# Swap by swap: a minibinder for an HNH nuclease domain-containing protein

The target is a bacterial HNH nuclease domain-containing protein.

Target sequence: MAVTHGHGNPSWTRDEVILALELYFECKGKIPGQSDPRVKALSELLRAFPHHSVAARKESFRNLDGVAFKFQNIRQVATGKGLGNVSRIDREVWDELGRDPARVNYLAGLIRANVEMAGRLSEESGADDVFLEGKIVTEVHVRRERDPKLRKRLVDKRRKDGGLSCDICRCTPPSKASQLHEAVYEVHHLVPLSAGQERATRLEDLALLCANCHRMLHRVIAQAKRWLSIEEAKITISESCVWRPNDVD

Starting minibinder: SENEIDFNEDFMKVIKPLIKEAQEYLKENPDVDKVKVEFRHKDKDYYLFVKQDGDQDLFKVKR

Every structure and every effect on binding described here is computed rather than measured.

## 1. K62Y

Would ordering K62Y give us a better binder than we have now? No, the prediction is a far worse one. The binder's K62 sits in a loop at the end of the chain and has no stable contact with the target, yet with tyrosine there the binder can no longer be placed reliably. The contacts do not explain so large a loss. We keep the starting design as the parent.

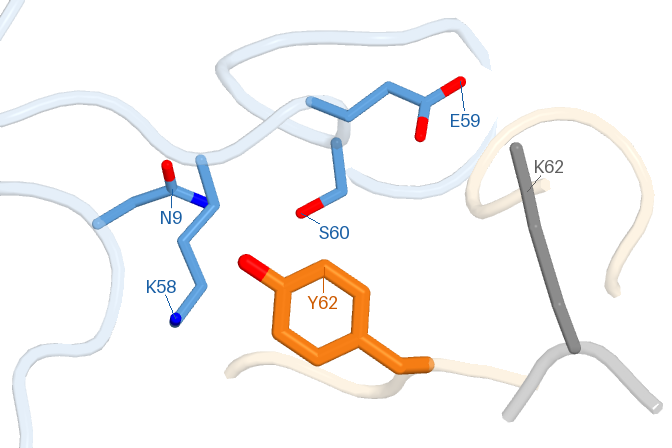
K62Y laid onto the parent's pose, with the old side chain in gray, the new one in orange, and target N9, K58, E59 and S60 in blue. Here and below, any dashes link polar atoms that lie close in one sampled model; a bond that most other predictions lack is treated as absent in the text.

## 2. G54T

What is G54T likely to do to binding? It is predicted to diminish it greatly. G54, in the binder's third strand, only grazes target V86 and S87. Threonine hydrogen-bonds to their backbone, and binder D55 gains a salt bridge with target K70. Added contacts hardly explain a loss, so perhaps the strand needs a backbone shape that glycine allows and a branched side chain resists. Glycine stays.

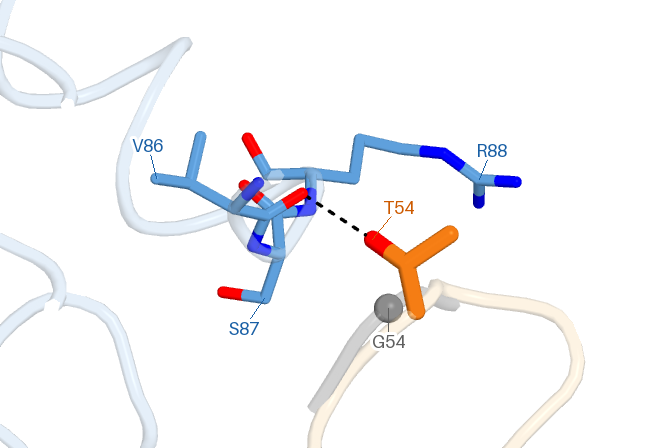
G54T beside target V86, S87 and R88.

## 3. E21S + A22L + F49Y

Is E21S + A22L + F49Y likely to harm binding? Yes, harm is predicted. In the binder's helix, S21 loses most of glutamate's contact with target M1, while L22 rests against M1 as alanine does. In the second strand, Y49 trades target T4 for G6 and H7, keeps G8, and hydrogen-bonds to the H7 backbone.

Meanwhile the binder's first strand loses contacts, including the backbone hydrogen bond from its K36 to target A2. A looser hold on the target's N-terminal tail may be the cost, though no single swap can be blamed. The parent stands.

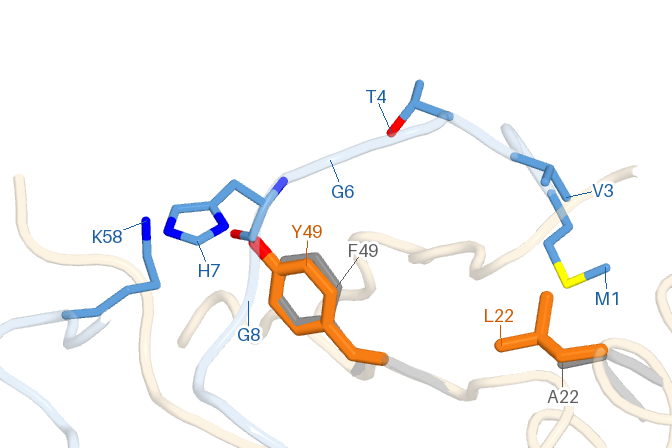
F49Y and A22L with target M1, V3, T4, G6, H7 and G8.

## 4. Q23N

Should we expect Q23N to leave binding intact, or change it? Expect a change for the better. In the binder's helix, Q23 both lies against target N85 and hydrogen-bonds to it. Asparagine, one carbon shorter, keeps just the hydrogen bond.

Elsewhere, binder Q56 now meets target N85, binder I15 moves from target L83 to F69, and binder D53 loses its hydrogen bond to target S11. The shorter amide may let the surrounding interface settle more comfortably. This design becomes the parent.

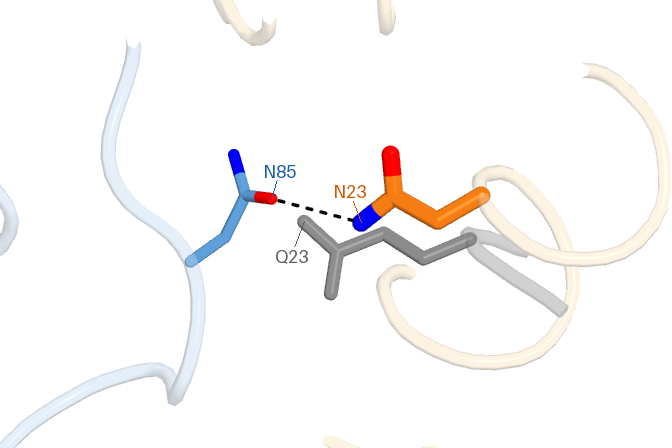
Q23N beside target N85.

## 5. V35L

Could V35L boost the binder's affinity for the target? No, predicted binding stays about level. Valine and leucine both lie against target V3 from the binder's first strand, and the extra carbon finds no new partner. Either hydrophobic side chain appears sufficient, and we keep valine.

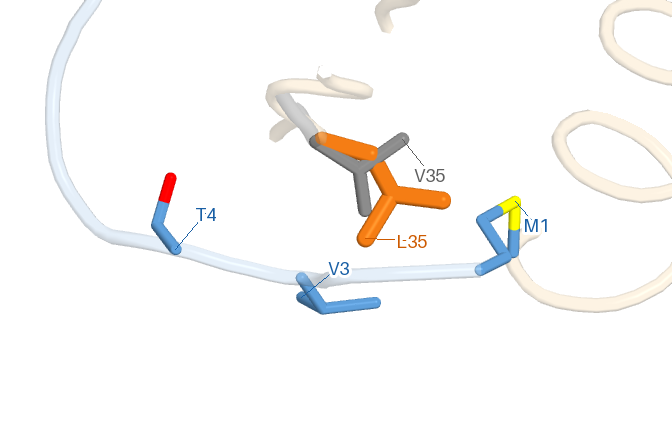
V35L with target M1, V3 and T4.

## 6. D53Y

Would D53Y give us a better binder than the parent? No, it is predicted to be far worse. The binder's loop residue D53 makes a backbone-to-backbone hydrogen bond with target R88, and with tyrosine no dependable bound arrangement emerges. Tyrosine has the same backbone atoms, so the trouble plausibly lies in its bulk, or in removing a negative charge beside an arginine. Aspartate stays.

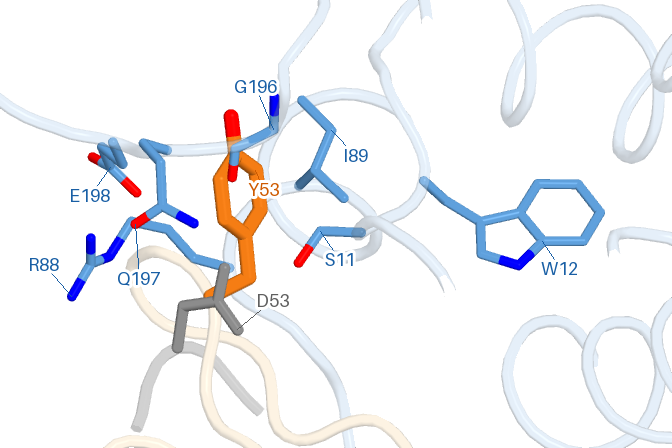
D53Y laid onto the parent's pose, near target S11, W12, R88 and I89.

## 7. N23D + K51F + D53E

What is N23D + K51F + D53E likely to do to binding? It is expected to weaken it severely. In the parent, binder N23 hydrogen-bonds to target N85, second-strand K51 to target S11 and the N9 backbone, and binder D53 pairs backbones with target R88.

The new design's position on the target is too uncertain to read contacts from. Phenylalanine cannot make lysine's side-chain hydrogen bonds, but the new charge at 23 or the longer acid at 53 could also be responsible. None of the swaps is kept.

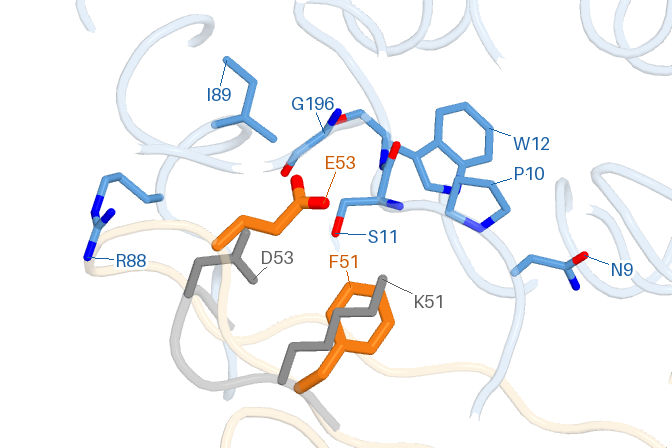
D53E and K51F laid onto the parent's pose, near target N9, S11, W12 and R88.

## 8. E21L + Q56Y + D57Y

Is E21L + Q56Y + D57Y likely to be harmful? Yes, predicted binding falls sharply. In the parent, the helix's E21 touches target M1. On the binder's third strand, Q56 lies against target F69 and N85, and its neighbour D57 hydrogen-bonds to target N9. After the swaps, no convincing complex forms. Adjacent tyrosines might crowd the strand, although we cannot separate their effect from that of E21L. The parent is unchanged.

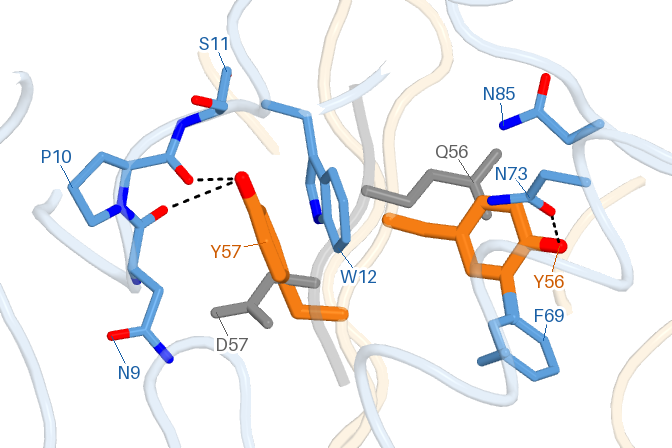
Q56Y and D57Y with target N9, S11, F69, N73 and N85.

## 9. K51N + Q56R + K62R

Should we expect K51N + Q56R + K62R to leave binding as it is, or change it? Predicted binding changes for the better. Binder N51 keeps lysine's hydrogen bond to target S11 but loses the one to the N9 backbone. Binder R62 preserves the salt bridge to target E59 that K62 makes in this parent.

Binder R56 still lies against target F69, and now hydrogen-bonds to target N73 and the backbone of G84 and N85. Binder D53 also gains a salt bridge with target R88. Arginine's reach and its hydrogen-bond donors seem well suited to position 56, but the gain belongs to the swaps as a group. All three pass into the new parent.

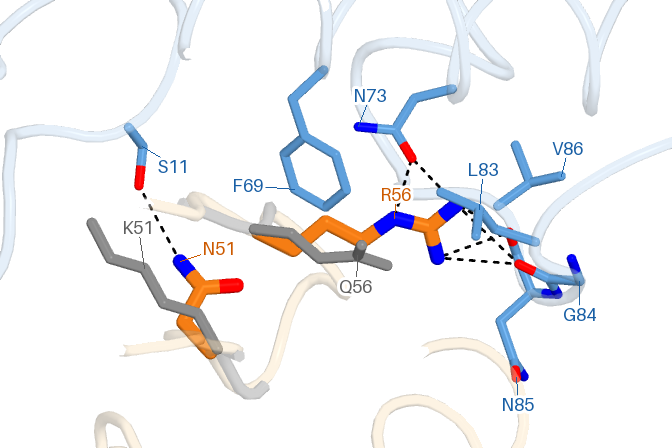
Q56R and K51N with target S11, F69, N73, G84 and N85.

## 10. E4P + K20R + Y25W

Could E4P + K20R + Y25W tighten the binder's grip? No, computed binding is about the same. In the binder's opening loop, proline touches target Q34 as glutamate does. In its helix, position 20 still only brushes target N85, and tryptophan takes over tyrosine's contact with target V3. Each position keeps its partner, which may be why little changes. We stay with the parent.

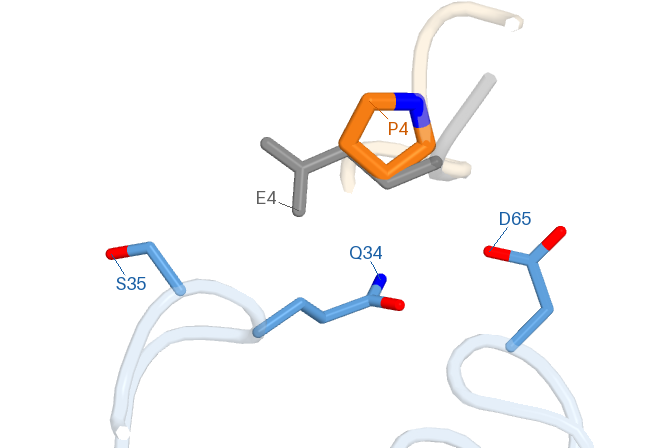
E4P with target Q34, S35 and D65.

## 11. F7Y + L18R + D57S

Would ordering F7Y + L18R + D57S get us a better binder? No, the prediction is an equivalent one. In the binder's opening loop, Y7 keeps phenylalanine's contacts with target F69 and Q72 but loses A68. Helix position 18 has no lasting partner either way. Binder S57 gives up aspartate's hydrogen bond to target N9 and merely skims F69. That bond looks dispensable, unless another swap offsets its loss. These swaps are left behind.

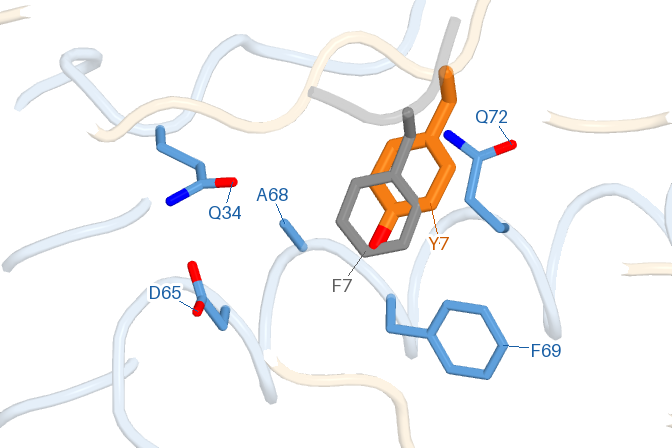
F7Y with target A68, F69 and Q72.

## 12. R62H

What is R62H likely to do to binding? Next to nothing, according to the prediction. Binder R62 forms a salt bridge with target E59, whereas the shorter, mostly uncharged histidine finds no regular partner. This suggests that the bridge contributes little, and that lost charge alone is unlikely to explain K62Y. Arginine remains in the parent.

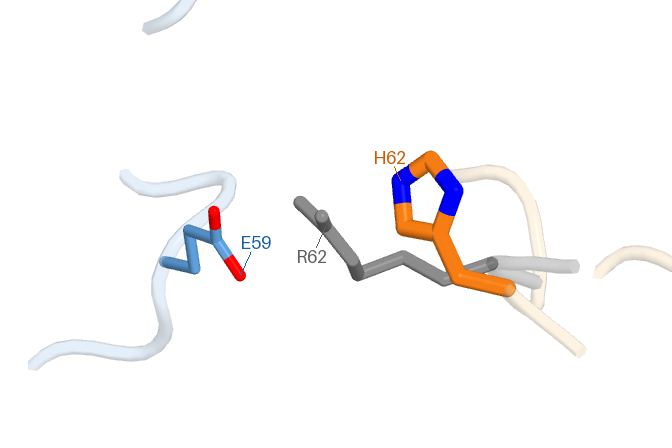
R62H beside target E59.

## 13. K34V

Is K34V likely to hurt binding? No, it is predicted to help. In the parent's first strand, K34 hydrogen-bonds to the backbone of target N9. Valine gives up that bond and nestles against target H7. Valine favors strands, and a compact side chain against the histidine ring may cost less than holding a flexible lysine in place. V34 is carried forward in the new parent.

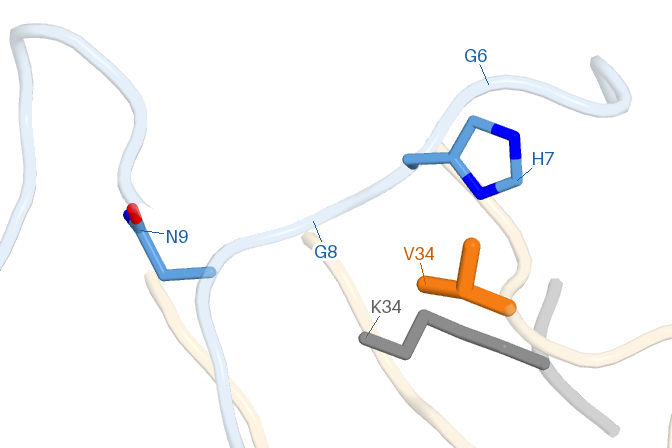
K34V with target G6, H7, G8 and N9.

## 14. I19Y

Should we expect binding to stay intact with I19Y, or to change? Expect a change for the worse. From the binder's helix, I19 rests on target L83. Tyrosine keeps that contact, reaches target N85 and hydrogen-bonds to its backbone.

However, binder R56 loses a hydrogen bond to target N85 and its contact with V86, turning to target Q76 and L83 instead. The larger ring may be displacing a more useful interaction. We keep isoleucine.

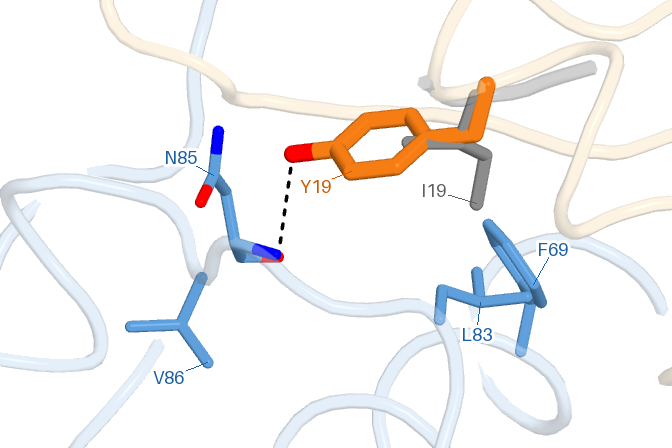
I19Y with target F69, L83, N85 and V86.

## 15. D10E

Could D10E raise affinity for the target? No, modelled binding stays level. Neither aspartate nor glutamate at this position in the binder's helix makes a sustained contact with the target. The charge is the same and the added length reaches no partner, which fits the result. The parent keeps D10.

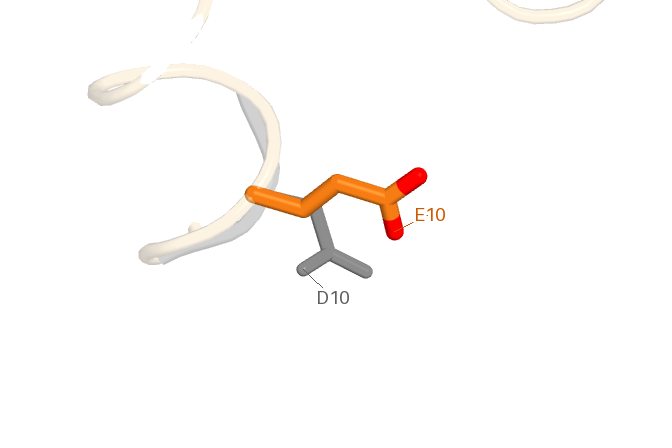
D10E, with no target residue close enough to be drawn.

## 16. F49L

Would F49L give us a better binder than the one in hand? No, we can expect a comparable one. F49, in the binder's second strand, lies against target G8, which leucine scarcely reaches. Elsewhere, binder I19 gains contact with target N85, while binder V34 loses target H7 and binder D55 loses its salt bridge to target K70. Either these shifts balance or the contacts individually matter little. Phenylalanine stays.

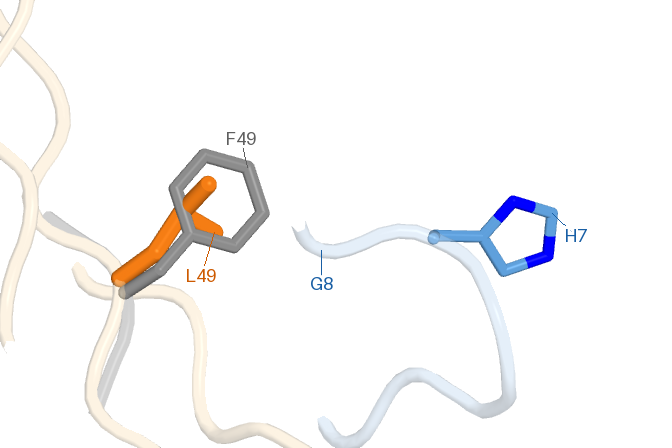
F49L beside target H7 and G8.

## What does this target want from a binder?

The best design overall is design 13, which carries Q23N + K34V + K51N + Q56R + K62R. It is predicted to bind far better than the start, with a confidently modelled interface.

Final sequence: SENEIDFNEDFMKVIKPLIKEANEYLKENPDVDVVKVEFRHKDKDYYLFVNQDGDRDLFKVRR

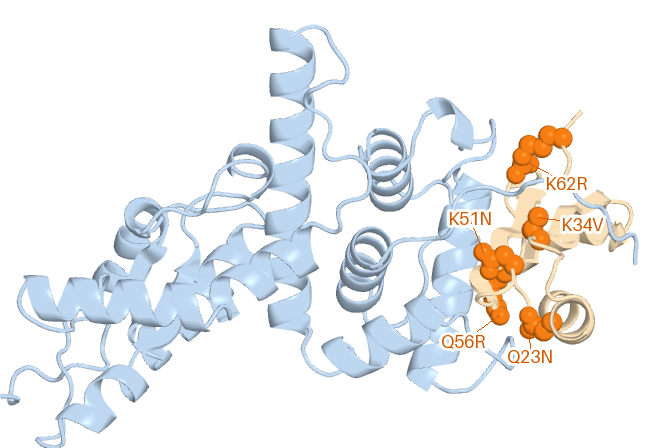
The whole final complex, with the target in pale blue, the binder in pale orange, and side chains that differ from the start as orange spheres.

The predictions favor hydrophobic cover for target F69, supplied by binder F7, L48 and L58, and for target L83, supplied chiefly by binder M12, I15 and I19. Most of these positions are never swapped, so their importance is inferred from the structure. Along the target's N-terminal tail, valine is preferred to lysine at binder position 34, and valine or leucine serves at 35.

Beside these patches, the predictions favor polar side chains on the binder: asparagine at 51 for target S11, aspartate at 53 for target R88, and arginine at 56 for target N73 and N85. The swaps at 51 and 56 are supported only as part of a group. At binder position 23 the shorter amide is preferred, although it has no persistent contact in the final complex.

The predictions argue against tyrosine at binder positions 19, 53 and 62, and against threonine in place of G54. Aromatic residues at 51, 56 and 57 are also suspect, though seen only in combinations. As G54T and I19Y show, a swap can add hydrogen bonds and still lower predicted binding, so each is best judged by its effect on the whole interface.